The target is bacterial thioredoxin: MMQAISETDFDEMLHRSEGLVLVDFWADWCGPCSSVGPVLEELAPSYEGQVDFYKVDADKNQQLMRAFGVKSIPTVLLLKPREGGADVVGQLVGSSPMPTYRALIERALNPPPTLMQRFLGLFGSRS

The starting binder is a nanobody (VHH) of 121 residues: QVQLQESGGGLVQAGGSLRLSCTYSGQSTGIESMGWFRQAPGKERETVATIDYLFNIRQYADAVKGRFTISRDNAKDTVYLEMNSLKPEDTAVYYCASEPLENEYNVYQNWGQGTQVTVSS

Here is the predicted structure of the unmutated complex.
Amino acid sequence: MMQAISETDFDEMLHRSEGLVLVDFWADWCGPCSSVGPVLEELAPSYEGQVDFYKVDADKNQQLMRAFGVKSIPTVLLLKPREGGADVVGQLVGSSPMPTYRALIERALNPPPTLMQRFLGLFGSRS
Amino acid sequence: QVQLQESGGGLVQAGGSLRLSCTYSGQSTGIESMGWFRQAPGKERETVATIDYLFNIRQYADAVKGRFTISRDNAKDTVYLEMNSLKPEDTAVYYCASEPLENEYNVYQNWGQGTQVTVSS
């Protein structure tokens, strides 16, 4: 079961995190939200030690909603903790199937090479 | 009423760096977040980077991730945009803006006059 977090423990959670943080914004009244939680719970074991999964009740955490600019739910955010806060490194609005959440996480953990690196024969950074 | 003033723009070669500054004055309270926005000729204004003042959540446009960093210095009432690995497509007028402590989400109400950044190839 995904751990719930709130505005009061959010900063401490970020400070303790050693990897990425996934946050699922949900509410009881949100029909599509009920399909997202189970998908994320099935996915989470694959990323133990790399990504911590949390859920946030949107009705009880309006300041977090504002801080992230979340205007609709479900919304899933992927965070990279930084000194004094975090960078948002991924976002999915609305419900999605598991492969879409997996791709979001994988892209953040293993960012794709630049176009020049993909061709291998070009060291075309500045020159 | 919050007044915003950008500085630090200019002409730079591709691959170079600039640091923009946005200093605010007037009422020093009531800011929920600050942001950097840009508008190139013939294009709509777009978000570049934002930082919220409660949790320090930083958000970046995809085109600038890994190259630009937003930060703040509360003692100087200043928000910075450090721009590295600049590309010609970064050429634009850059604006800073503030979101007041209101119940309206992501409504940036106070805007600076802008500073030109020109990146030559």
């Amino acid at each position: 079961m995904m751990q719930a977090i709130s505005e009061t423990d959010f900063d401490e959670m970020l400070h303790r995190s050693e990897g990425l943080v996934l946050v699922d914004f949900w509410a009881d009244w949100c029909g599509p939200c009920s399909s997202v939680g189970p998908v994320l719970e099935e996915l989470a074991p694959s990323y133990e030690g790399q990504v911590d999964f949390y859920k946030v009740d949107a009705d009880k955490n309006q300041q977090l909603m504002r801080a992230f600019g979340v205007k609709s739910i479900p919304t899933v955010l992927l965070l990279k903790p930084r000194e004094g806060g975090a960078d948002v490194v991924g976002q999915l609005v609305g419900s999605s199937p598991m492969p879409t959440y997996r791709a979001l996480i994988e892209r953040a953990l293993n960012p794709p090479p630049t176009l020049m690196q993909r061709f291998l024969g070009l060291f075309g950074s500045r020159s | 009423q919050v007044q915003l003033q950008e500085s630090g723009g200019g002409l730079v070669q591709a691959g170079g760096s600039l640091r923009l500054s946005c200093t605010y004055s007037g009422q020093s309270t009531g800011i929920e977040s600050m942001g950097w926005f840009r508008q190139a000729p013939g294009k709509e204004r777009e978000t570049v980077a934002t930082i919220d003042y409660l949790f320090n959540i930083r958000q970046y446009a995809d085109a600038v991730k890994g190259r630009f960093t937003i930060s703040r210095d509360n003692a100087k009432d200043t928000v910075y945009l450090e721009m590295n690995s600049l590309k010609p497509e970064d050429t634009a007028v850059y604006y800073c803006a503030s979101e007041p402590l209101e119940n309206e989400y992501n409504v940036y109400q106070n805007w600076g006059q802008g500073t030109q950044v020109t990146v030559s190839s």

Residues are numbered sequentially along each chain, not by an antibody scheme. The target site spans helical residues, including F10 and Q62 to F68, a loop around G84, and a strand beginning at A86. The binder's CDR2 lies across the helices and pairs with that strand, while CDR1 and CDR3 meet target R66. All structures and binding outcomes here are computed rather than measured.

The first design combines F55Y and R58K in CDR2 and is predicted to be highly damaging. Binder F55 rests against target E7, F10, Q63, L64 and A67, whereas Y55 loses E7 and Q63 and picks up D11. K58 keeps the arginine's backbone hydrogen bonds to target A86 and V88 and its contact with D87. Suspicion therefore falls on the tyrosine hydroxyl, which may fit poorly in this partly hydrophobic patch.

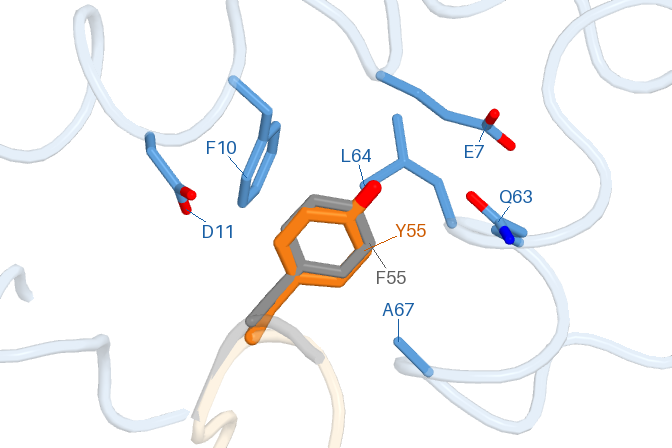
F55Y, with the old side chain gray, the new one orange, and target residues including F10, D11, L64 and A67 blue. Here and below, any dashes link polar atoms that lie close in one sampled model; the text goes by what most predictions agree on, which may be fewer bonds.

F55P with R58F is far less likely to bind than the start, by the model. No reliable pose emerges, so the new contacts are unknown. Proline removes the aromatic ring from target F10 and L64 and constrains the CDR2 backbone, either of which could matter.

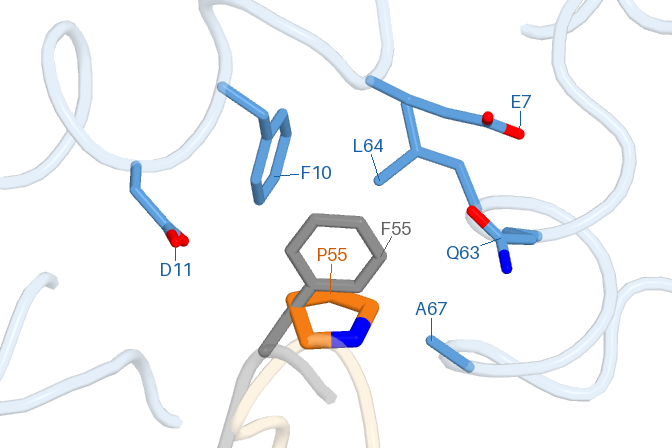
F55P overlaid on the earlier pose, near target F10, L64 and A67.

R58N and Q59L together are predicted to weaken binding greatly. The original residues lie along the target strand, where binder Q59 touches V88 and hydrogen bonds to the backbone of F68. The variant cannot be placed with confidence, but a leucine side chain could not supply that bond.

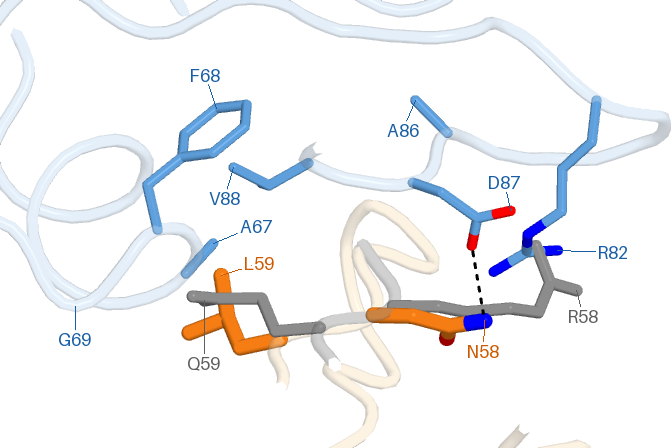
R58N and Q59L beside target F68, A86, D87 and V88.

Pairing F55R with Q59M is predicted to be severely damaging. The binding geometry is uncertain. Arginine would bring a charge to the target's F10 and L64 patch, and methionine lacks the amide that bonds to target F68, so both edits are plausible causes.

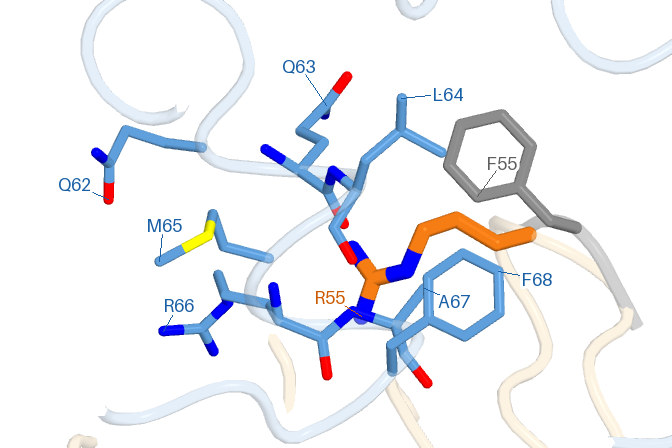
F55R overlaid on the earlier pose, near target Q63, L64 and A67.

With F55G and R58Y, predicted binding falls far below that of the start. The model finds no dependable arrangement for the complex. Glycine leaves no side chain to cover the target helices, a likely cost, although the tyrosine's effect cannot be separated from it.

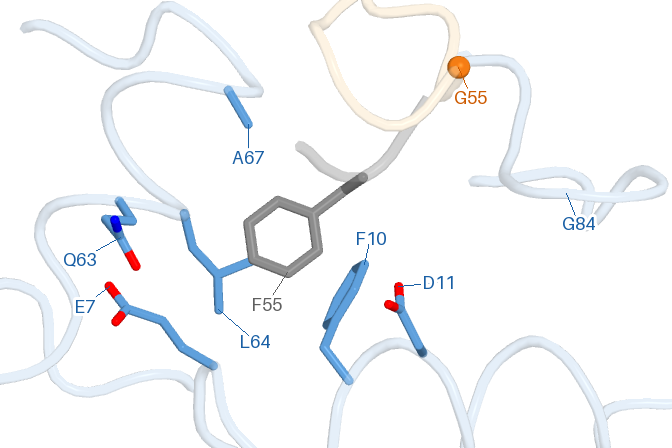
F55G overlaid on the earlier pose, near target E7, F10, L64 and A67.

The design carrying F55M and N56T is much less likely to bind, by the model. Its pose is unresolved. Methionine is hydrophobic but lacks a flat ring, and threonine may not reproduce the hydrogen bond from binder N56 to the backbone of target G84.

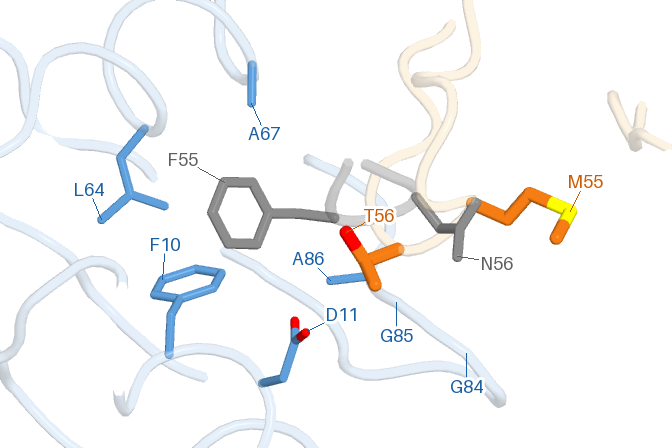
F55M and N56T overlaid on the earlier pose, near target F10, L64, G84 and A86.

I57L in CDR2 and Y105F in CDR3 are predicted to weaken binding sharply. Binder L57 keeps the isoleucine's contact with target F68 and adds A67. F105 keeps the tyrosine's contact with target R66 and extends to M65, G69, V70 and K71, while binder F55 loses target Q63. These broader contacts do not explain the decline.

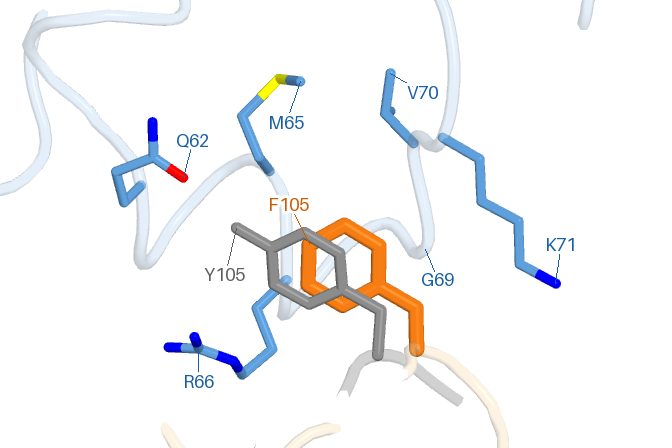
Y105F among target M65, R66, G69, V70 and K71.

The combination of L54V and F55S is predicted to be very damaging. Both edits shrink CDR2 side chains that lie on the target helices, L54 against Q63 and F55 against F10 and its neighbours. Without a trustworthy pose, lost hydrophobic coverage is only a plausible explanation.

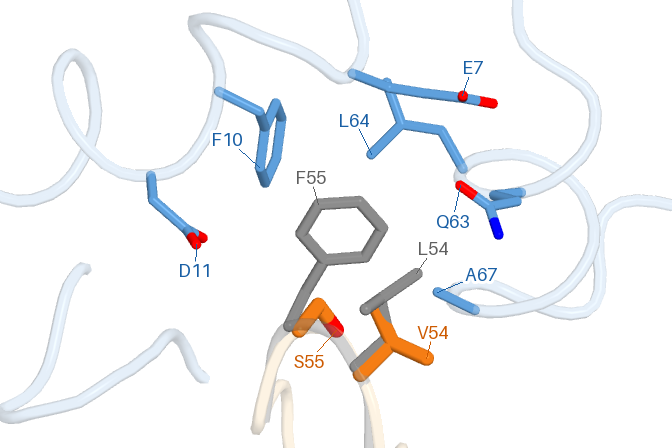
L54V and F55S overlaid on the earlier pose, near target F10, Q63, L64 and A67.

N56L with R58M makes binding far less likely, by the model. The original residues pair through their backbones with the target strand at A86 and V88. The variant has no well-defined placement, and two nonpolar side chains may suit this polar edge poorly.

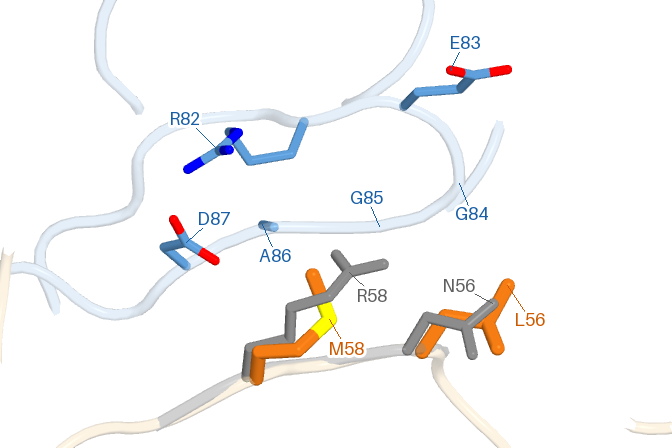
N56L and R58M overlaid on the earlier pose, near target R82, G84, A86 and D87.

L54R in CDR2 with P100L in CDR3 is predicted to strengthen binding. Binder R54 hydrogen bonds to target Q63, which leucine only lay against. Where P100 grazed target R66, L100 hydrogen bonds to it through the backbone, and binder E99 gains a salt bridge to the same arginine. Removing proline may let CDR3 settle around R66, though neither edit is tested alone. Binder R58 also comes close to the like charge of target R82. This becomes the best design so far, and both edits carry forward.

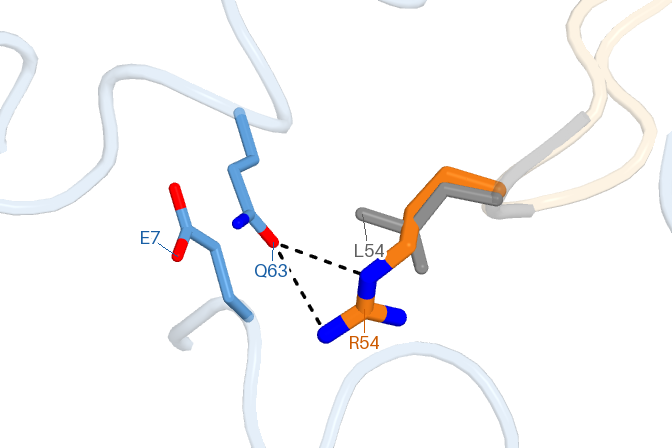
L54R beside target E7 and Q63.

On that background, F55L and E104M are predicted to be strongly damaging. Binder L55 only brushes target F10, L64, A67 and nearby residues, suggesting that leucine cannot fill the space as the ring does. In CDR3, E104 had only a faint contact with target R66, and M104 has no persistent one, so position 55 is the likelier cause.

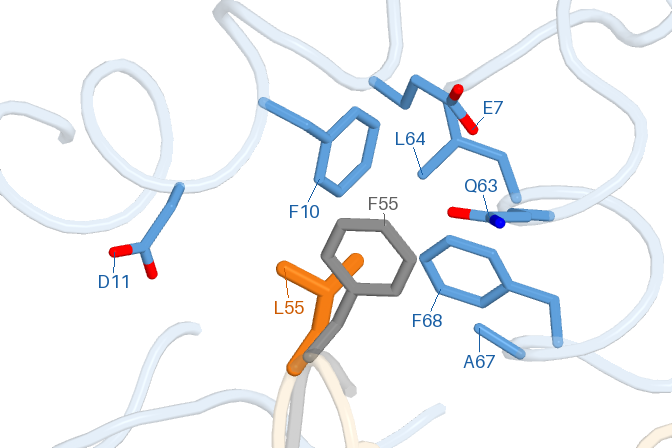
F55L near target F10, L64, A67 and F68.

R58G with E104D is predicted to be tolerated, about level with the best design so far, and is not carried forward. Binder G58 keeps the backbone bonds to target A86 and V88, shedding both the D87 contact and the like-charge approach to R82. D104 makes no lasting target contact. Binder Y60 and I70 gain hydrogen bonds to target D87 and R82, respectively, while L100 loses its bond to R66. Position 58 appears to contribute mainly through its backbone.

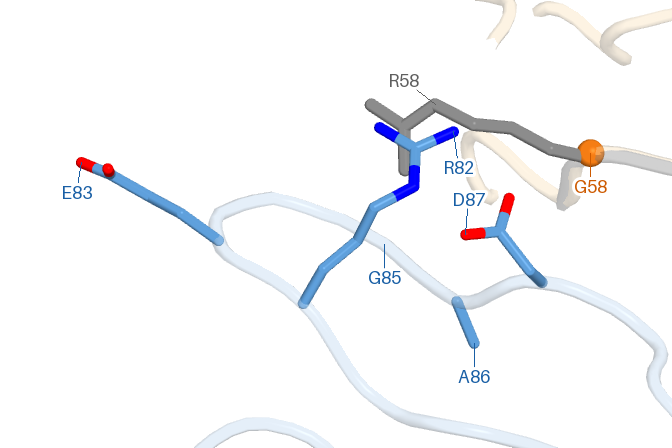
R58G beside target R82, A86 and D87.

D52A in CDR2 and L101K in CDR3 are predicted to be advantageous. Binder A52 touches target A67 as the aspartate did, and K101 keeps the leucine's backbone bond to target R66. Elsewhere, binder R58 gains a salt bridge to target D87, R54 settles against Q63, and F55 trades Q63 for D11. Removing a carboxylate beside the nonpolar A67 may help, but the two edits are not separated. Both carry forward into the new best design so far.

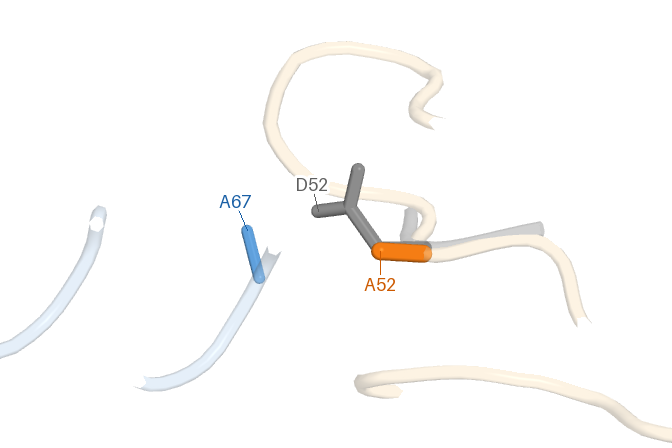
D52A next to target A67.

N56K and Y105L leave predicted binding about unchanged and are not retained. Binder K56 loses target G84 but preserves backbone pairing with A86. L105 gives up the tyrosine's hydrogen bond to target Q63, stays against R66 and reaches G69 and K71. Binder N106 loses its bond to the target R66 backbone, but E32 gains a salt bridge to R66 and R54 a hydrogen bond to Q63, which may compensate.

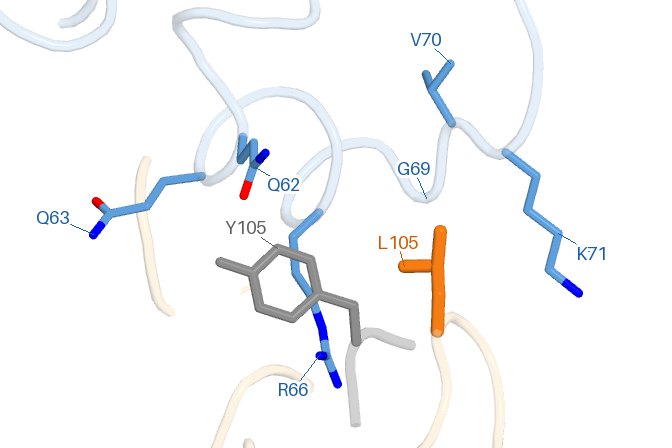
Y105L near target Q63, R66, G69 and K71.

S33I in CDR1 with N106M in CDR3 is predicted to weaken binding. Binder S33 had no stable target contact, and I33 only skims target R66. M106 still touches target K71 but cannot make the asparagine's hydrogen bond to the R66 backbone. Binder L100 and K101 also lose their bonds to R66, which may outweigh new polar contacts from binder E32 and R54.

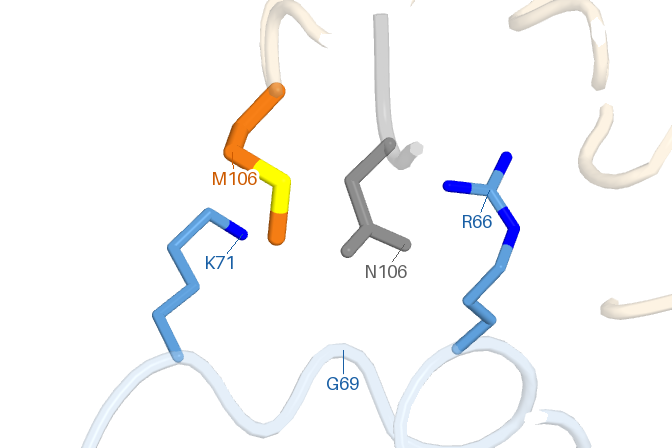
N106M near target R66, G69 and K71.

F55Y returns alongside I57H, and the design is far less likely to bind, by the model. Binder Y55 loses target E7 but hydrogen bonds to D11 and reaches L14, F68 and G85. H57 stays on target F68, bonds to its backbone and adds V88. Binder R54 shifts from target Q63 toward E7 and D11, and N56 loses its backbone pairing with A86. The added contacts may come at the cost of displacing CDR2.

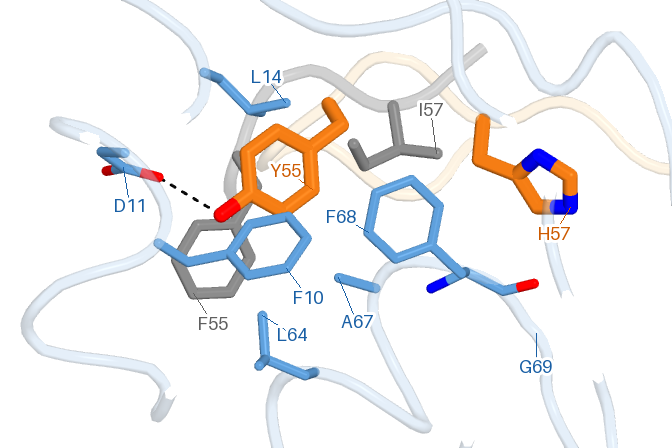
F55Y and I57H among target F10, D11, L14, L64 and F68.

N103D with N106M, both in CDR3, is predicted to be damaging. Binder D103 keeps the backbone bond to target R66 but forms no salt bridge. M106 moves from target K71 to G69 and again lacks the bond to the R66 backbone, while binder R54 and Y105 lose contacts with target Q63. Both designs with N106M decline, which suggests that methionine suits this position poorly without isolating it.

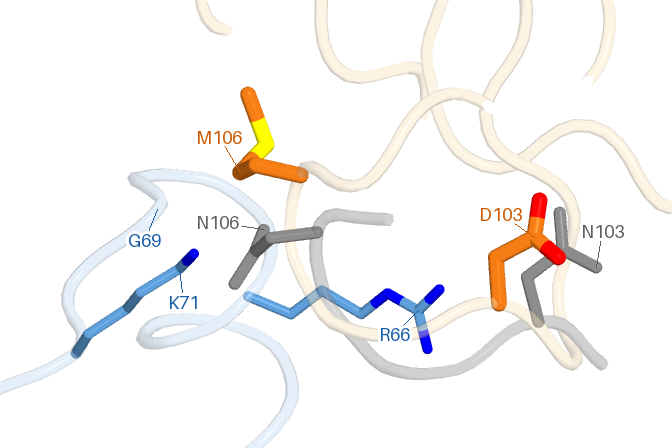
N103D and N106M near target R66, G69 and K71.

The best design overall carries D52A, L54R, P100L and L101K. It is predicted to bind far better than the start, with a confidently modelled interface. Its sequence is: QVQLQESGGGLVQAGGSLRLSCTYSGQSTGIESMGWFRQAPGKERETVATIAYRFNIRQYADAVKGRFTISRDNAKDTVYLEMNSLKPEDTAVYYCASELKENEYNVYQNWGQGTQVTVSS

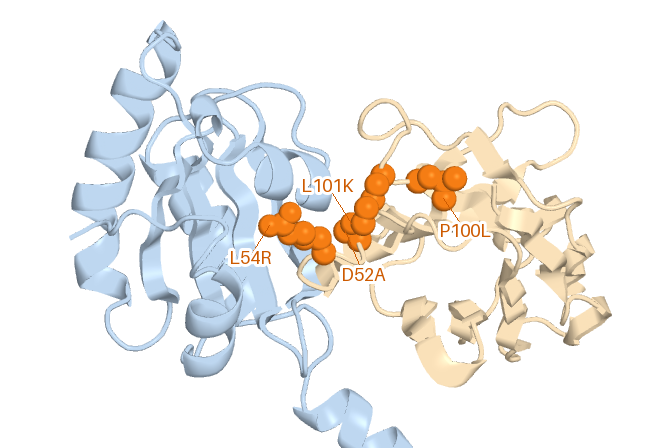
The final complex, with the target pale blue, the binder pale orange, and side chains that differ from the start as orange spheres.

Against this target, the predictions favor phenylalanine at binder position 55, covering target F10, L64 and A67. Every replacement fares far worse, even tyrosine, although each comes with a second edit. They also favor keeping binder I57 and Q59 against target F68, and preserving the backbone pairing of positions 56 and 58 with the target strand. Side chains at 56 and 58 have some latitude, since designs with K56 or G58 hold level. Alanine at binder 52 beside target A67 and arginine at 54 beside target Q63 each belong to a favorable pair of edits.

In CDR3, the predictions favor surrounding target R66 with a salt bridge from binder E99 and backbone hydrogen bonds from L100, K101 and N103, with polar N106 bonding to the R66 backbone. Tyrosine or leucine at binder 105 can lie against that arginine. The changes to avoid are replacing F55, putting nonpolar residues at 59 or 106, and adding contacts at the expense of the CDR2 backbone pairing.